Q: A histidine on a strand, beside a patch of hydrophobic side chains, marks the site on this PTS EIIA type-2 domain-containing protein from a Cellvibrionales bacterium. The target sequence is: MKLKPLLSPTRIALQVSLSSKKKSLQAVSELFAKDIPSISKDLVFDALTDREKLGTTGLGDGIAIPHCRYADCCEPLCAIMTLTDGGVSFDASDGKNVDLLWALIVPIDANDDHLQALALMAEKLTKTEICQAIRQAQDPAKLYLLLTNDSH

The starting design, a 70-residue minibinder, is: GAAEALARRIRHVSRHLAQIYVDLPLQDEIEAEAAKVGSPAGQARVRRRLRERFVSEVYRRLLPMVEALN

Predicted starting complex, target first:
């Protein structure tokens, strides 16, 4: 599995000005529904929020990975959003605001594709230069190419 | 040094994503096992114990995959 089928330029929103974690989860849910009309933004938002109530999805260093299962999802799907104005509070363990969200929604049933998708995400998120490029990006299509064409 | 910092970040990110994997396909199994216990306190204990075990097992699978990609 490669990263390309998990992402879409339409599911990338950059330099967004938002005031709260709730609004950031709402905006992420809208990205999924905008790209894939069969996805209910309200159901995705509810699922992301329900997961967040169990504990922060903040990784630290200004990164959060909101995630949930979604019944009408046929494959793992990602959305990426960067925030301006210092980001929003996510109750991350390092106390830092989040300005980089990499969201993941997956089908209800278990399969090994979830693990491979997570490994691909982890590879990008471990590279400081990639995280900096995501934060500095202003063009979703260019960022999409950067993330999906860097395979060699 | 820089190599040690990268290794620590790979482990940190991999551990966090292992927790996500448990949240996604393994949560139903955790709830099914907890439901076999008749008390809320026992159910909470089962959830905590199974989650810790599953996160460890997933981390052992995920870490080499991430290392191979780096």
């Amino acid at each position: 599995m490669k990263l390309k089928p998990l992402l879409s330029p339409t599911r990338i929103a950059l330099q967004v000005s938002l005031s709260s974690k709730k609004k950031s989860l709402q905006a992420v849910s809208e990205l999924f529904a905008k790209d894939i009309p069969s996805i209910s933004k309200d159901l995705v938002f509810d699922a992301l929020t329900d997961r967040e109530k169990l504990g922060t999805t903040g990784l630290g260093d200004g990164i959060a990975i909101p995630h949930c299962r979604y019944a009408d999802c046929c494959e793992p799907l990602c959305a990426i959003m960067t925030l301006t104005d210092g980001g929003v509070s996510f109750d991350a363990s390092d106390g830092k605001n989040v300005d980089l969200l990499w969201a993941l929604i997956v089908p209800i049933d278990a399969n090994d594709d979830h693990l491979q998708a997570l490994a691909l995400m982890a590879e990008k998120l471990t590279k400081t230069e990639i995280c900096q490029a995501i934060r500095q990006a202003q063009d979703p299509a260019k960022l999409y190419l950067l993330l999906t064409n860097d395979s060699h | 040094g820089a190599a040690e910092a990268l290794a620590r970040r790979i482990r940190h990110v991999s551990r966090h994503l292992a927790q996500i994997y448990v949240d996604l396909p393994l949560q139903d199994e955790i709830e099914a096992e907890a439901a076999k216990v008749g008390s809320p306190a026992g159910q909470a204990r089962v959830r905590r114990r199974l989650r810790e075990r599953f996160v460890s097992e997933v981390y052992r699978r995920l870490l080499p995959m991430v290392e191979a990609l780096n």

How do they meet?

A: Every structure and outcome here is computed, with no experimental check. The binder's first helix runs from target D61 past H67 to R69, while its second lies against the target helix bearing L115 and A119. Each variant is compared with the reference, the best design so far.

Q: What does L69→V do?

A: It makes a much poorer predicted binder. The second-helix leucine packs against target A119, L120 and E123, whereas valine reaches only E123. The first helix also loses contacts with target T57 and L59, so leucine's reach may help seat the whole binder.

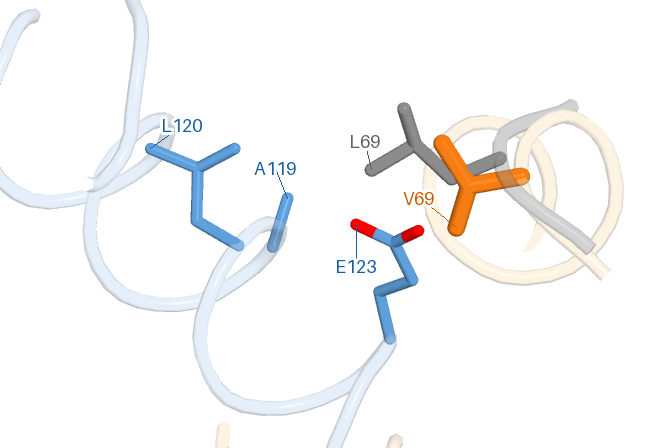
L69→V beside target A119, L120 and E123, with the old side chain gray, the new one orange and target residues blue. Here and below, any dashes link polar atoms that lie close in one sampled model; the discussion ignores those that don't recur across predictions.

Q: And L24→A?

A: The calculation strongly disfavors it. This first-helix leucine rests on target H67, C68, R69 and V106, and its backbone hydrogen-bonds to R69. The variant has no reliable pose, plausibly because a methyl group cannot cover that surface.

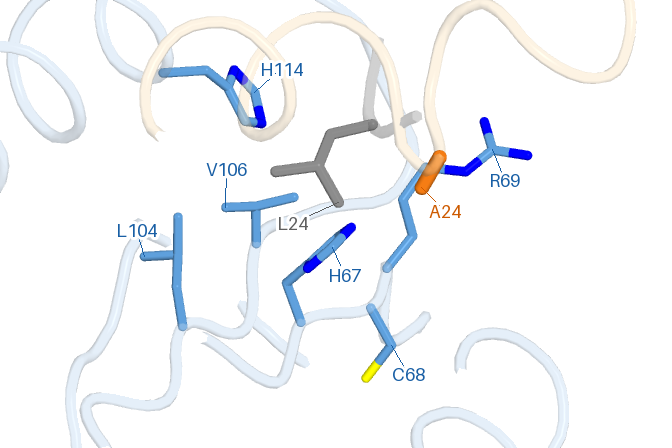
L24→A, overlaid on the reference pose, near target H67, C68, R69 and V106.

Q: How does I20→R fare?

A: Predicted binding is far weaker. The first-helix isoleucine nestles among target I65, H67 and L118. With arginine the binder's placement becomes uncertain; a long, charged side chain probably suits this largely nonpolar spot badly.

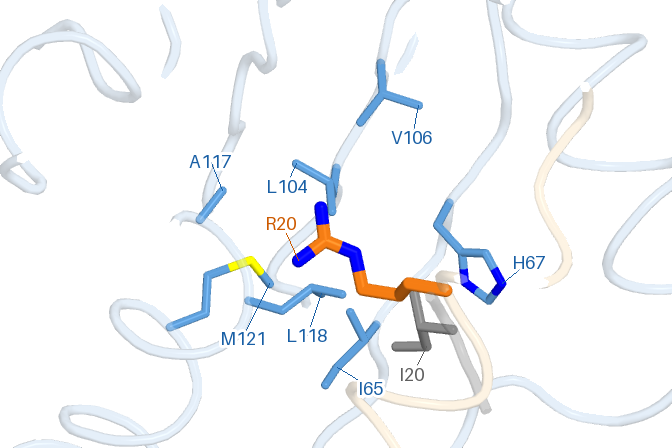
I20→R, overlaid on the reference pose, near target I65, H67 and L118.

Q: What about Y21→W, next door?

A: It is predicted to be deleterious. Tryptophan keeps tyrosine's contacts with target H114, L115 and L118 and adds A110 and N111. However, binder V13 loses target L59, and binder H16 loses its hydrogen bond to target T57. The larger ring may nudge the helix out of place.

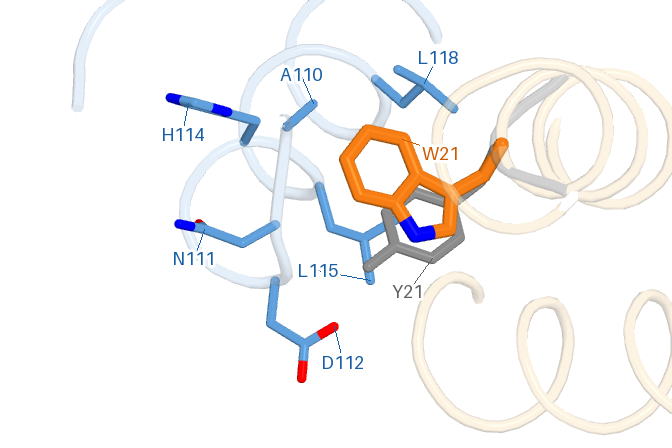
Y21→W among target A110, N111, H114, L115 and L118.

Q: What comes of R9→Y/I20→T?

A: The pair is heavily disfavored, and no dependable pose emerges. In the reference, binder R9, early in the first helix, forms a salt bridge with target D61 and hydrogen-bonds to the backbone of L125 and T126. Tyrosine removes that charge, while threonine offers target I65 and L118 less nonpolar surface. Either could be responsible.

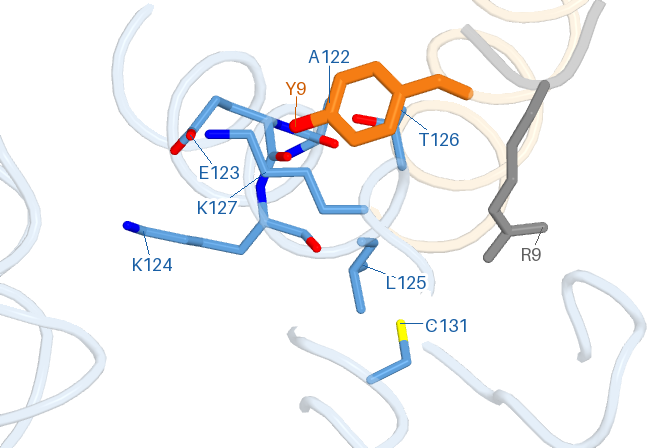
R9→Y, overlaid on the reference pose, near target L125, T126 and K127.

Q: And R9→Y/L17→I?

A: This is also a far poorer predicted binder, with an uncertain pose. Binder L17, midway along the first helix, sits against target I65, L118, M121 and A122. Isoleucine branches closer to the backbone and may fit differently, but its effect cannot be separated from the tyrosine's.

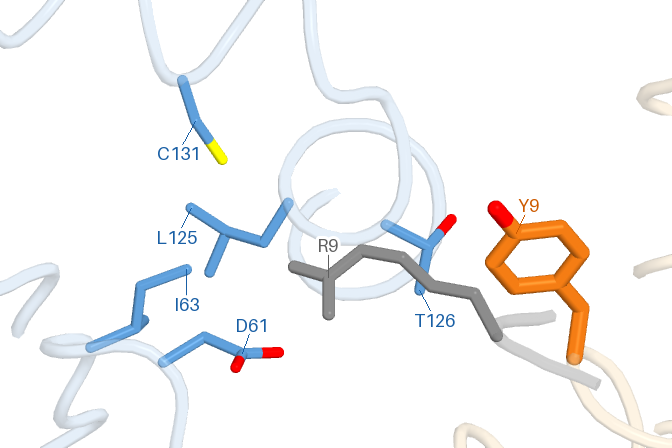
R9→Y near target D61, L125 and T126.

Q: What happens with I20→M/D23→N?

A: The variant is predicted to bind much more weakly, and cannot be placed with confidence. Binder D23 makes a salt bridge with target R51 and a hydrogen bond to H67. Asparagine gives up the charge, and methionine replaces a compact side chain with a flexible one. Both may contribute.

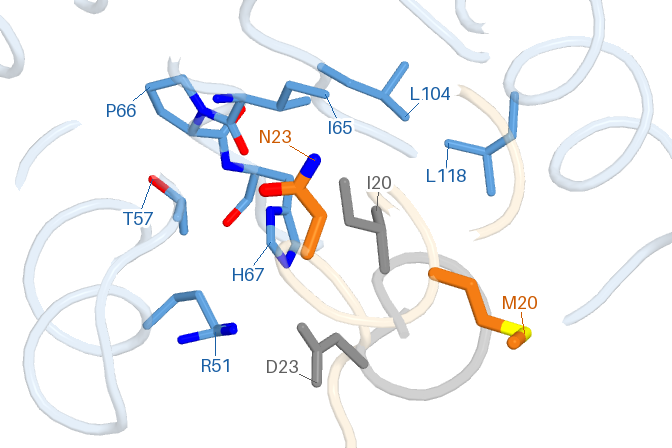
I20→M/D23→N, overlaid on the reference pose, near target R51, I65, H67 and L118.

Q: What about I20→H?

A: It is predicted to be severely deleterious, again without a trustworthy pose. A flat, polar ring presumably cannot replace isoleucine against target I65 and L118. Taken together, the variants here suggest a need for both nonpolar character and the right shape.

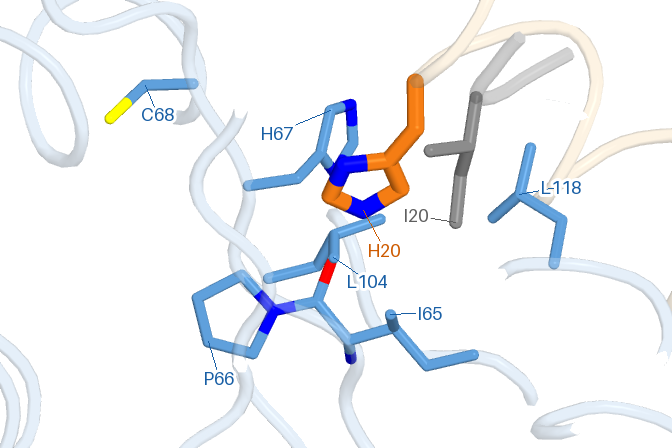
I20→H, overlaid on the reference pose, near target I65, H67 and L118.

Q: How does R9→K/V13→A compare?

A: The calculation disfavors it by a wide margin. Lysine loses the salt bridge to target D61 and only grazes T126 and T128. Alanine merely brushes T126, where valine packs against target L59, A122 and T126. The binder shifts, and new contacts with target R51, L54 and T57 apparently do not compensate.

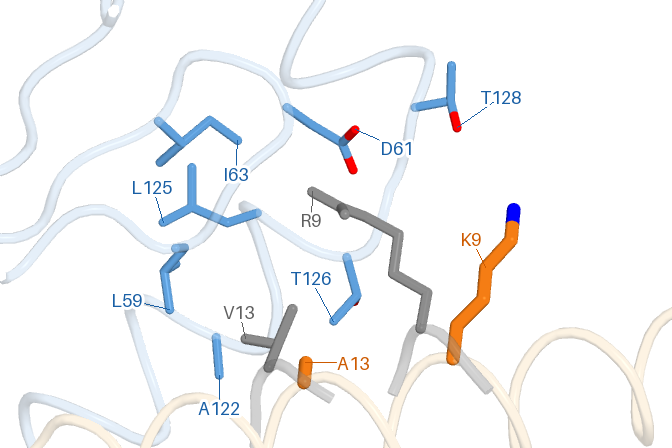
R9→K/V13→A near target L59, D61, A122 and T126.

Q: And L62→M, in the second helix?

A: Predicted binding is weaker. Methionine keeps leucine's contacts with target L115 and A119 and adds L118, but binder H16 loses its hydrogen bond to the target T57 backbone. The longer side chain may disturb how the helices sit.

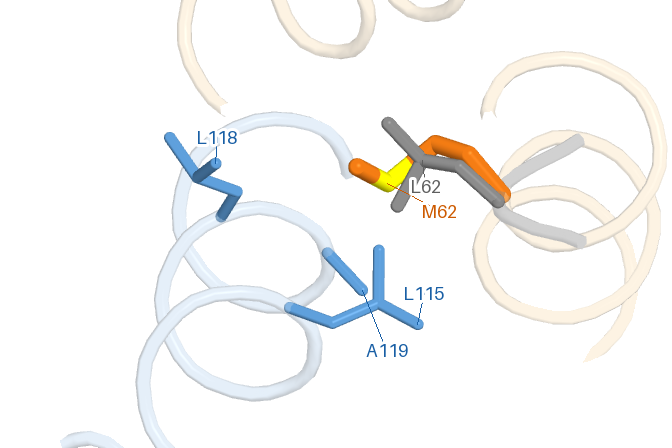
L62→M against target L115, L118 and A119.

Q: What does L17→F/N70→Q do?

A: It gives a better predicted binder and becomes the reference. Phenylalanine retains target I65, L118, M121 and A122 and also reaches L125. At the binder's tail, glutamine keeps asparagine's hydrogen bond to target T126. Fuller filling of the hydrophobic patch is a plausible cause, though neither edit is seen alone.

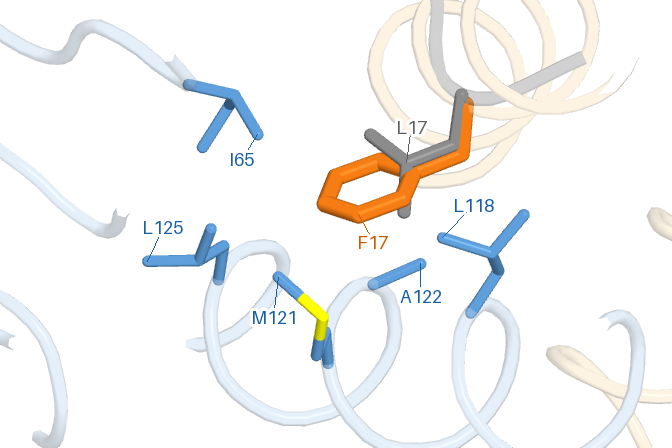
L17→F among target I65, L118, M121, A122 and L125.

Q: What about P25→D?

A: This variant is predicted to bind more tightly, so it becomes the reference. The first-helix proline touches only target A110, whereas aspartate packs against H114 and hydrogen-bonds to it. Giving that histidine a polar partner probably helps, and removing proline may also ease the helix.

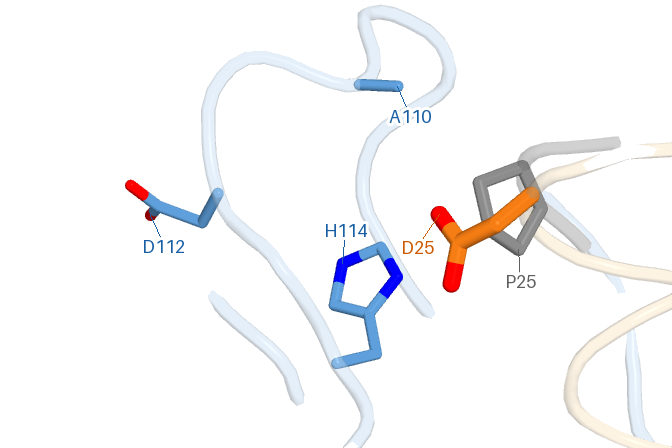
P25→D near target A110, D112 and H114.

Q: How does R9→W fare?

A: It is predicted to be neutral, so arginine stays. Tryptophan gives up the salt bridge but packs against target L59, D61 and T126 and still hydrogen-bonds to the L125 backbone. Packing seems able to replace charge here, which cautions against blaming position 9 for the earlier paired losses.

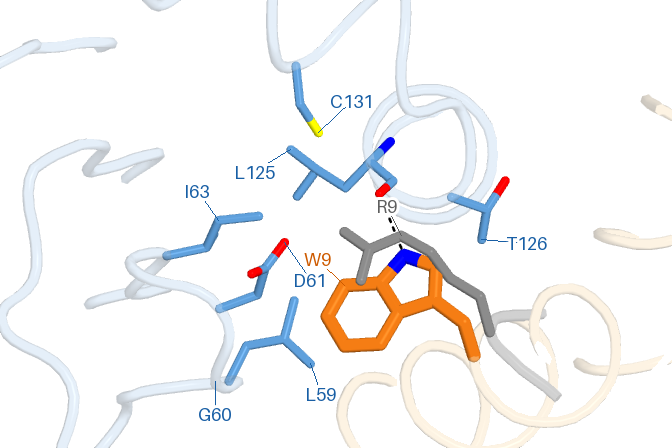
R9→W near target L59, D61, L125 and T126.

Q: And I10→E?

A: Predicted binding hardly changes, and the edit is not kept. Both side chains touch only target T126, suggesting a tolerant edge position on the first helix. Elsewhere, binder Q70 loses its hydrogen bond to target T126, while binder D25 gains one to the target N111 backbone.

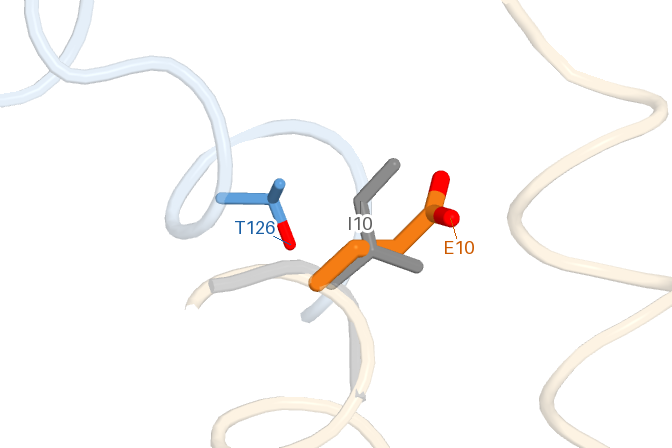
I10→E beside target T126.

Q: What comes of Q27→N?

A: The calculation has no real preference, and the reference stands. Neither amide at this first-helix position makes lasting contact with the target, so shortening it probably matters little.

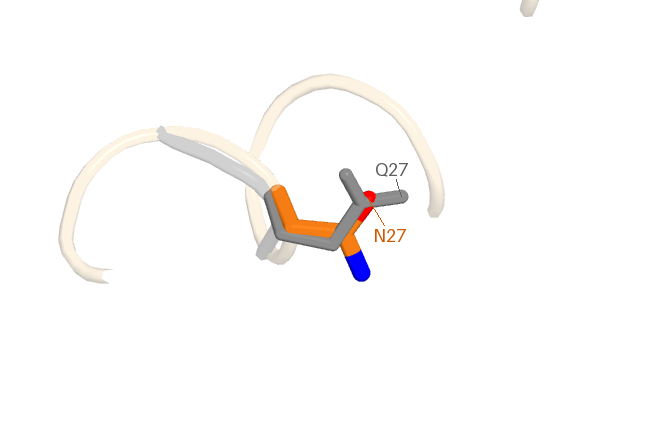
Q27→N, with no target residue close enough to draw.

Q: What about F17→R/D25→T?

A: This is a much poorer predicted binder. Arginine touches only target A119 and A122, abandoning I65, L118, M121 and L125. Threonine lies against target A110 and N111 and loses the hydrogen bond to H114. Vacating the hydrophobic patch looks costly, but both edits remove contacts.

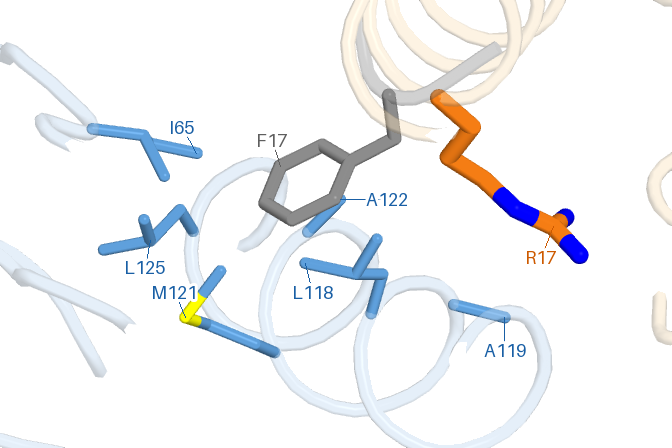
F17→R near target I65, L118, A119, M121, A122 and L125.

Q: How does Q70→R compare?

A: Its predicted effect is neutral, so glutamine remains. Arginine keeps the hydrogen bond to target T126 and lies against E123 without forming a salt bridge. The binder's tail appears to accept different polar side chains.

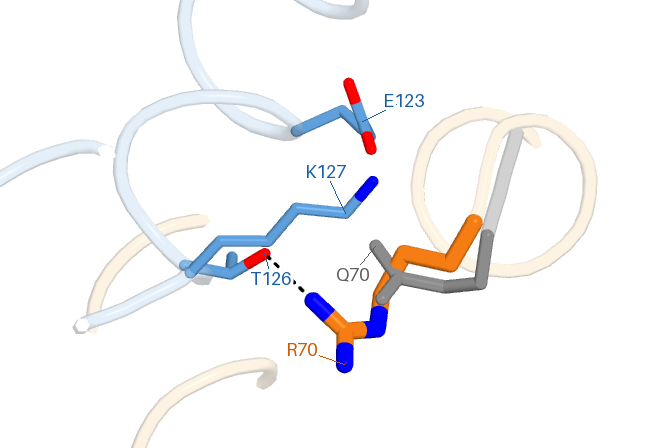
Q70→R near target E123, T126 and K127.

Q: And F17→W/D23→T?

A: The pair is strongly disfavored by the calculation, leaving the pose unresolved. Tryptophan may be too bulky for the space between target I65, M121 and L125, while threonine cannot form a salt bridge with target R51. Their separate costs are unknown.

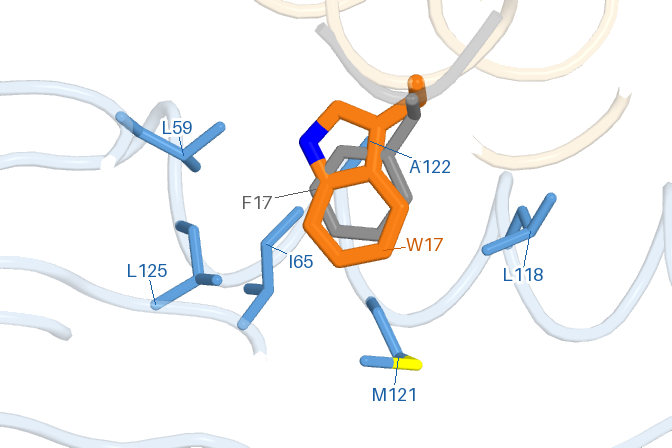
F17→W near target I65, L118, M121 and L125.

Q: Which design is best overall?

A: The one carrying L17→F/P25→D/N70→Q. It is a far better predicted binder than the start, with a confidently modelled interface. Its sequence is: GAAEALARRIRHVSRHFAQIYVDLDLQDEIEAEAAKVGSPAGQARVRRRLRERFVSEVYRRLLPMVEALQ

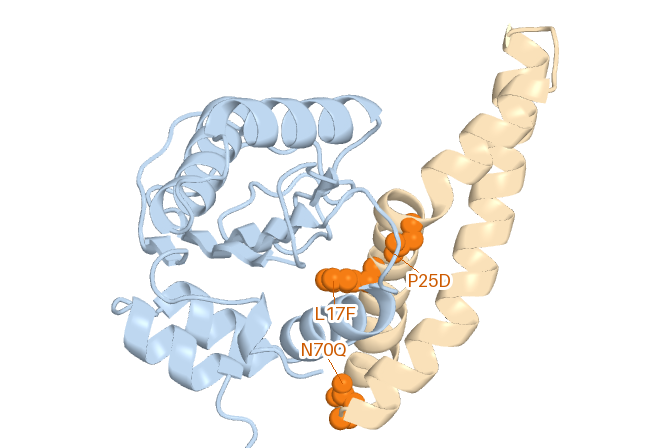
The final complex, with the target pale blue, the binder pale orange and side chains that differ from the start as orange spheres.

Q: What does this target want from a binder?

A: The predictions favor a closely fitted nonpolar core. On the first helix, that means phenylalanine at 17 against target I65, M121 and L125, isoleucine at 20 and leucine at 24 around target H67, and tyrosine at 21 by target L115. On the second, leucines at 62 and 69 cover target L115, A119 and L120.

Around the core, they favor aspartate at 25 for target H114. Binder D23, facing target R51, and binder V13 look worth keeping, though the evidence comes only from paired edits. Position 9 accepts arginine or tryptophan, and positions 10, 27 and 70 tolerate the edits tried.

The predictions argue against shrinking the leucines at 24 or 69, putting charged or polar groups at 20, and adding bulk or length at 21 or 62, where extra contacts come with losses elsewhere.